Q: The target is the molybdopterin synthase sulfur carrier subunit from Chloroflexota: MAIVFVPYALRKYCEDKNIVEISGKTLGELIDNLESRYPGTKAHLLEEGSIKPGVAAVVNHTTTRKGLLEKIDDDSEIHFINAVSGGSI

The starting nanobody, numbered sequentially, is: QVQLQESGGGLVQAGGSLRLTCALSERPISRYTMGWFRQPPGKEREFVASLSQVRGRTHYTDSVKGRFTISRDNAENTLYLQMNSLKTEDTAVYYCAAVEYYPGYFERFYTYWGQGTQVTVSS

Co-folded model of the target and the binder:
Amino acid sequence: MAIVFVPYALRKYCEDKNIVEISGKTLGELIDNLESRYPGTKAHLLEEGSIKPGVAAVVNHTTTRKGLLEKIDDDSEIHFINAVSGGSI
Amino acid sequence: QVQLQESGGGLVQAGGSLRLTCALSERPISRYTMGWFRQPPGKEREFVASLSQVRGRTHYTDSVKGRFTISRDNAENTLYLQMNSLKTEDTAVYYCAAVEYYPGYFERFYTYWGQGTQVTVSS
């Protein structure tokens, strides 16, 4: 399973955990599985079927260019960060 | 408070090698994503390498891939940067840095910074 670093804004939905393990072959599947495990999380990440404006998804080291189609593997590390500089999530 | 101290910088001829060391105080190094950044003369500070806190994944800027290796020793609470096949373009002040729960590429997320160590590569 991939690991997801839970941003501050989502921790109350994730039992106050900093890190969670979630399965998925793509970023979109991973976010759906995150929602199934921790209801309320997807609404903070997606808008109208795509990543919300102001949110950047980082898969391993790189901000995704493929969005929800970005491939995920079992050793992947996922961050969701504020797309505007200077902020922390 | 967590403190970082770099050492191992100096003057070296092109093609040579140096090993930078960063000692972390107060808390286990394994809690942090660790990074090396560098500031070349007259330029902005730039990402060099990172080592992730949970899985120990390494990432390198393209210009150092295959020449530099980031590693850590949890027992010694120390981060390393092995720099081989050094080029004059590698001349910079090198900084180690630490962050919890953020990706290692982005300088703006790093909470703790060392003072820097000078690396000078002569032709």

A: Every structure and outcome here is a computed prediction, with no binding measured.

Q: Up, down or flat: predicted binding after R55Q in the binder's CDR2?

A: Far down, with no reliable pose. R55 hydrogen-bonds to the target backbone at M1, D74, D75 and S76 and lies against I3 and E77. Glutamine is shorter and neutral, so it probably cannot span this acidic patch as arginine does.

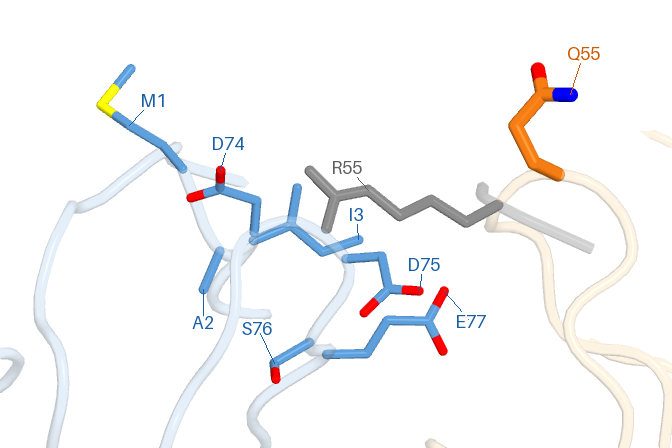
R55Q on the template's pose near target M1, I3 and D74 to E77, with the old side chain gray, the new one orange and target residues blue. Dashes in these pictures mark polar contacts in a single prediction; the text counts only contacts that most of the models share.

Q: Does R55Q/R57K/Y101F give better predicted affinity than the template has?

A: No, far poorer, and the placement is again uncertain. In the template, R57 of CDR2 forms a salt bridge with target D75, and Y101 of CDR3 hydrogen-bonds to target N18. R55Q is very damaging alone, so this says little about the other two substitutions.

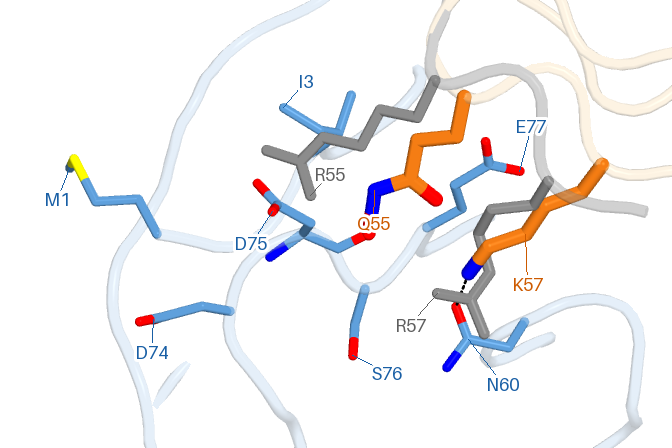
R55Q and R57K near target N60, D75 and E77.

Q: Does Y101W/Y102D/F106L, all in CDR3, strengthen or weaken the modelled complex?

A: It weakens it. D102 trades contact with target I81 for a salt bridge to R11, and L106 meets target I81 and N82. But W101 loses target F5 and the hydrogen bond to N18. The pose shifts, and binder R55 gives up its bonds to target M1, D74 and E77, which may outweigh the gains.

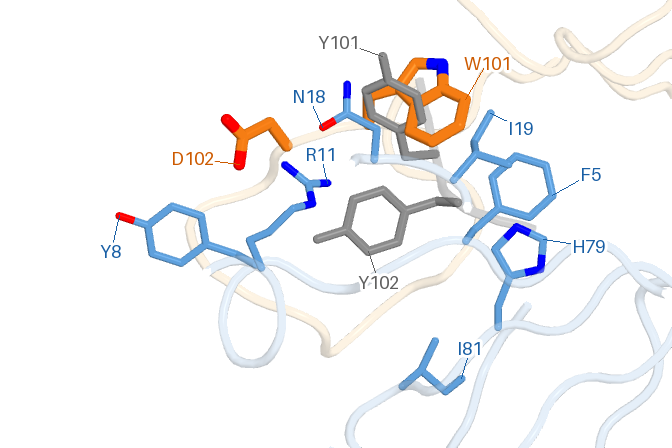
Y101W and Y102D near target F5, R11, N18 and I81.

Q: Is V54L/F106Y/R108L predicted to disrupt association?

A: Yes, severely, leaving no dependable pose. V54 in CDR2 rests on target I3 and F5, while F106 and R108 in CDR3 only graze the target around I81. Leucine may fit the first site poorly, but the substitutions cannot be separated.

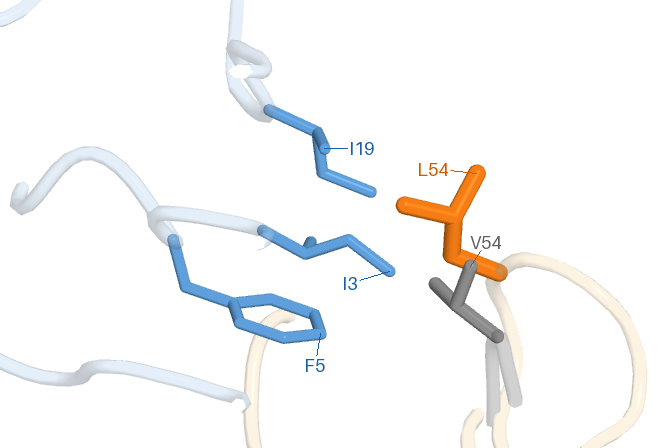
V54L beside target I3, F5 and I19.

Q: Does predicted binding rise, fall or hold after V54R/Y105L/R108G?

A: It falls steeply, and the model cannot place the binder with confidence. Arginine brings a charge to the hydrophobic patch at target I3 and F5, leucine replaces the CDR3 ring lying against target H61, and glycine may loosen the loop. Any of these could contribute.

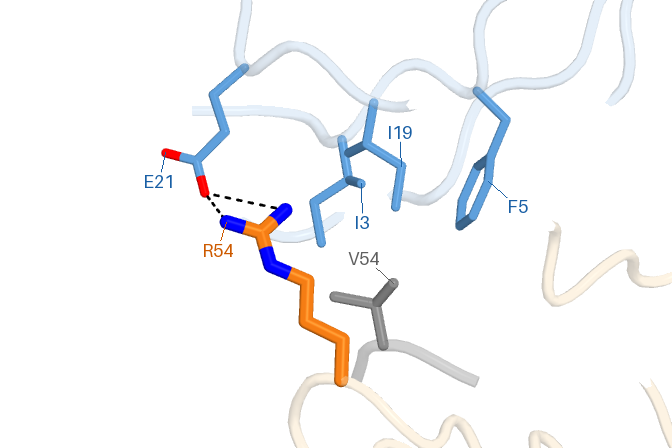
V54R near target I3, F5, I19 and E21.

Q: Does Y105T improve on the template's predicted affinity?

A: Yes, it does. Threonine keeps tyrosine's contact with target H61 and adds a hydrogen bond to its backbone. Binder P103 now touches H61 too, and the G104 backbone bonds to it, suggesting that a small polar side chain lets the loop settle closer. This design becomes the template.

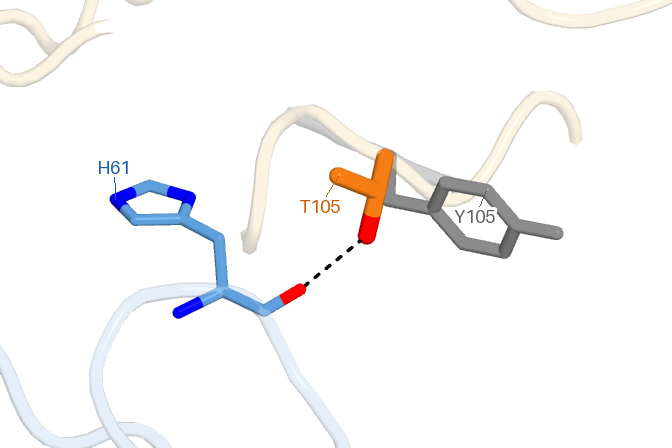
Y105T beside target H61.

Q: Is the modelled complex stronger or weaker with Y101S?

A: Much weaker, with no trustworthy pose. Y101 covers target F5, N18 and I19 and hydrogen-bonds to N18. Serine keeps a hydroxyl but is probably too small to cover that surface.

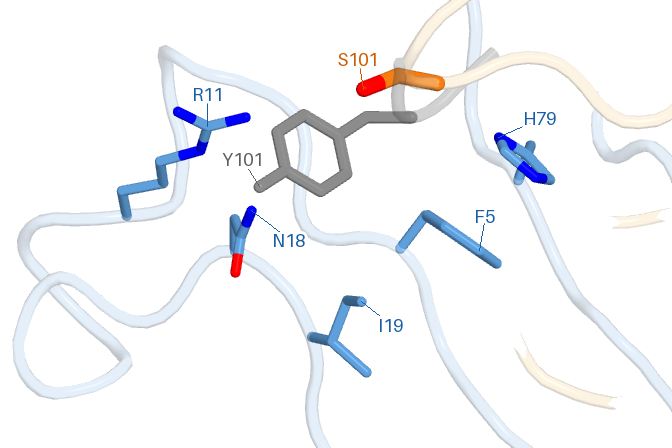
Y101S near target F5, N18 and I19.

Q: Does Y101T disrupt the predicted association?

A: Yes, though less than serine does. Threonine still touches target F5 and N18, perhaps helped by its methyl group, but loses I19 and the hydrogen bond. Both results suggest that the site needs more bulk.

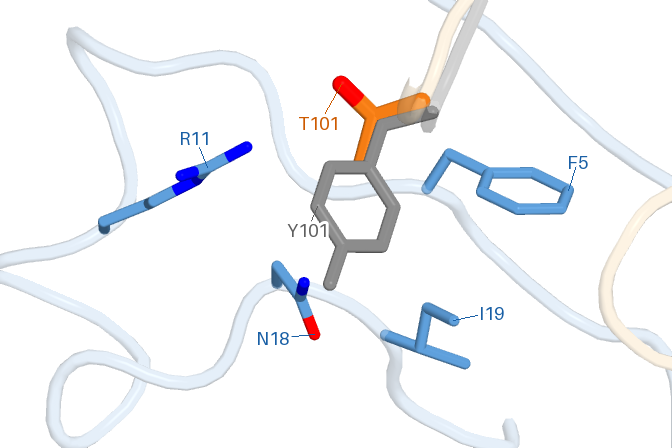
Y101T near target F5, N18 and I19.

Q: Up, down or flat in the predictions: F109E in CDR3?

A: Sharply down. F109 sits against target I81, whereas glutamate finds no lasting contact. Binder P103 also loses target H61 and I81, although R108 gains a bond to the target backbone at G86. A charge seems a poor substitute for a ring beside that hydrophobic residue.

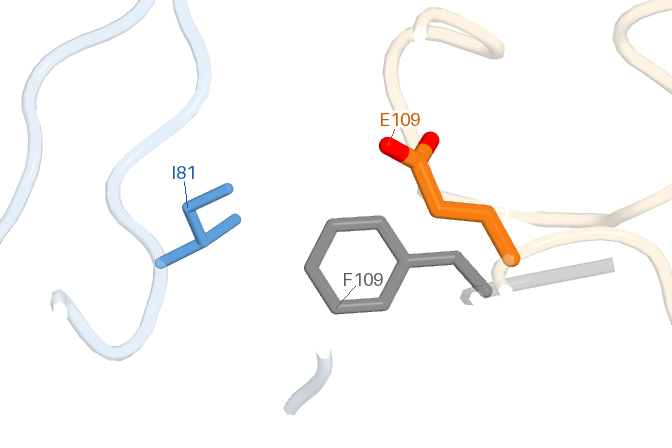
F109E beside target I81.

Q: Is F109N expected to bind better than the template?

A: No, worse. Asparagine only brushes target I81, and binder R55 loses its backbone bond to target E77. The drop is smaller than with glutamate, so losing the hydrophobic ring appears costly even without adding a charge.

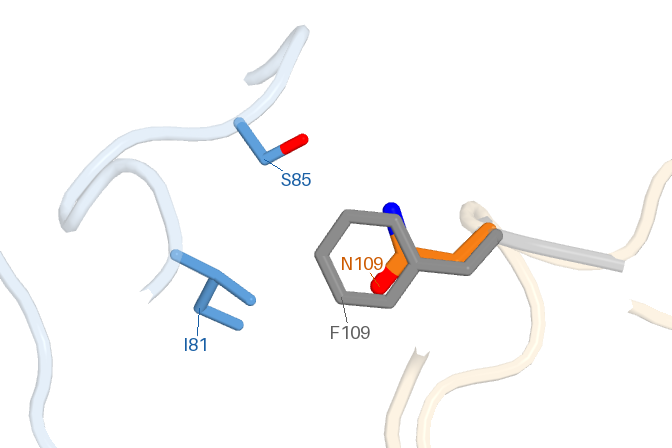
F109N near target I81 and S85.

Q: Does Y101N/Y102G/F109E strengthen or weaken the predicted complex?

A: It weakens it greatly. N101 keeps target F5 and a hydrogen bond to N18 but loses I19, while G102 and E109 hardly reach the target. New bonds from binder S50 to target H61 and binder R108 to target S85 do not compensate. F109E alone already causes a large drop, so the others' share is unclear.

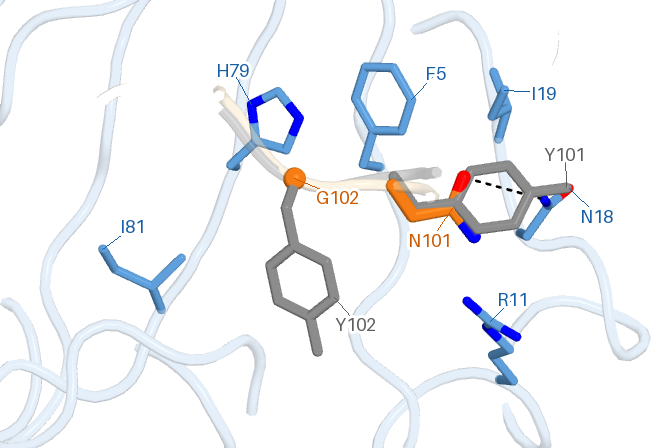
Y101N and Y102G near target F5, N18, H79 and I81.

Q: Would P103E be expected to disrupt association?

A: Yes, badly, and no convincing pose emerges. Binder P103 nestles among target V58, H61, H79 and I81. Glutamate would put a charge in that largely nonpolar site and remove proline's restraint on CDR3, and either could explain the loss.

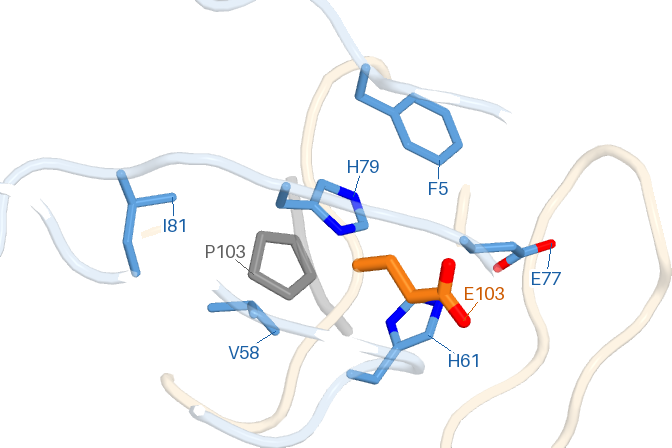
P103E on the template's pose among target V58, H61, H79 and I81.

Q: Which way does predicted binding move after G56Y/Y101F/G104S, if at all?

A: Up. S104 keeps the backbone bond to target H61 and adds a side-chain hydrogen bond and close contact there, though binder P103 loses touch with H61. F101 still covers target F5, N18 and I19, so tyrosine's hydroxyl looks dispensable. Y56 in CDR2, like the glycine, merely skims target E77. Serine is a plausible source of the gain, but it is not tested alone. All three substitutions enter the template.

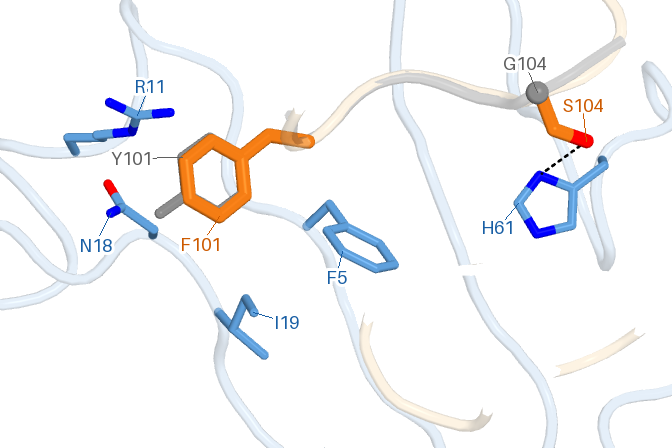
Y101F and G104S near target F5, N18, I19 and H61.

Q: Does V54I/S104G/R108K give better computed affinity than this template?

A: No, much poorer. I54 adds contact with target I19, but G104 retains only the backbone bond to target H61, and K108 loses arginine's faint contacts. Binder R57 also loses its bond to target N60 and its salt bridge to D75, and binder F106 leaves target I81.

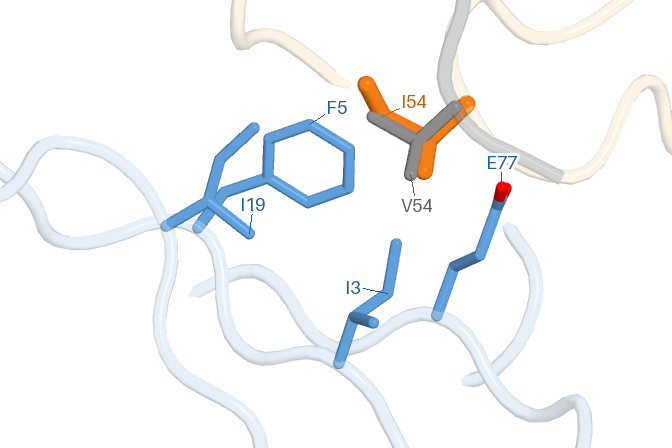
V54I, from V54I/S104G/R108K, near target I3, F5 and I19.

Q: Does V54I alone strengthen or weaken the modelled complex?

A: It does neither. Isoleucine, β-branched like valine, keeps target I3 and F5 and reaches I19 without clear benefit, so the template keeps valine. The previous drop therefore probably involves S104G, R108K or both.

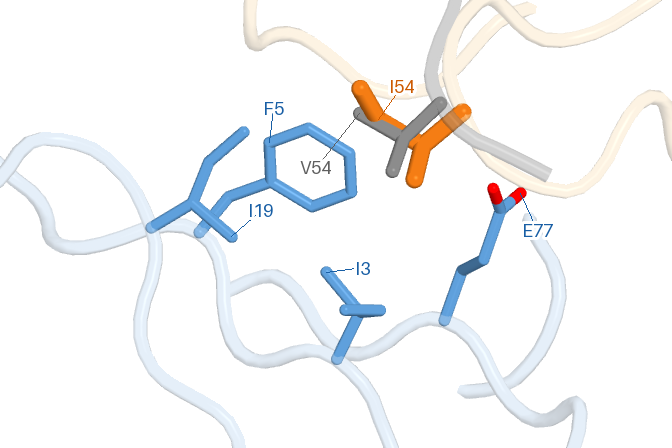
V54I alone near target I3, F5 and I19.

Q: Does Q53E/Y102V/F109Y disrupt association in the predictions?

A: Yes, strongly. Yet E53 in CDR2 still touches target F5, V102 keeps the backbone bond to target H79, and Y109 keeps target I81 while adding G87. Binder R57 loses its bond to target N60, but the contacts do not explain so large a drop.

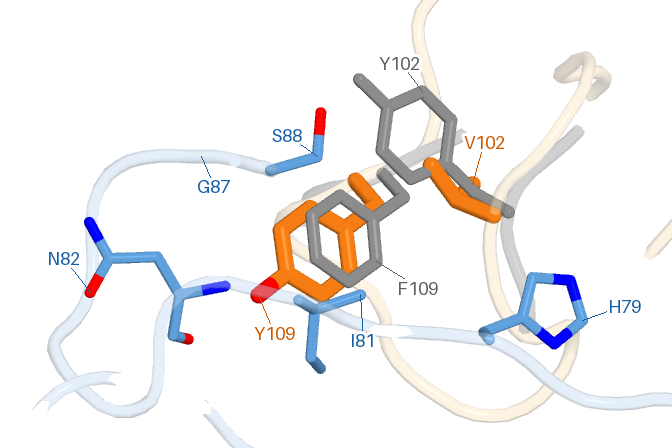
F109Y and Y102V near target H79, I81 and G87.

Q: Which design is best overall?

A: The one carrying G56Y/Y101F/G104S/T105 in place of the starting G56, Y101, G104 and Y105. It is predicted to bind far better than the start, with moderate confidence in the interface: QVQLQESGGGLVQAGGSLRLTCALSERPISRYTMGWFRQPPGKEREFVASLSQVRYRTHYTDSVKGRFTISRDNAENTLYLQMNSLKTEDTAVYYCAAVEFYPSTFERFYTYWGQGTQVTVSS

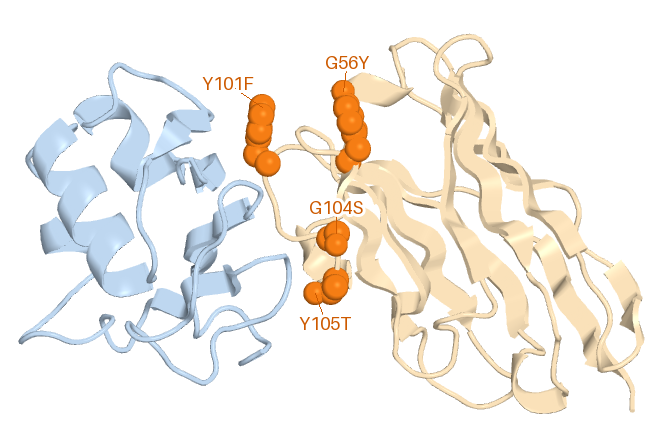
The final complex, with the target pale blue, the binder pale orange and side chains differing from the start as orange spheres.

Q: What does this target want from a binder?

A: In CDR2, the predictions favor arginine at 55 for the target backbone around M1 and D74, and valine or isoleucine at 54 against target I3 and F5. The best design also keeps R57 paired with target D75 and S52 bonded to target E77, though neither is tested alone.

In CDR3, they favor a phenyl ring at 101 over target F5, N18 and I19, proline at 103 among target V58, H79 and I81, and phenylalanine at 109 against I81. Target H61 appears to suit small hydrogen-bonding side chains: threonine at 105 and, less certainly, serine at 104.

They argue against glutamine at 55, small polar residues at 101, glutamate at 103, and glutamate or asparagine at 109. New contacts elsewhere do not make up for losing these anchors in the designs modelled here.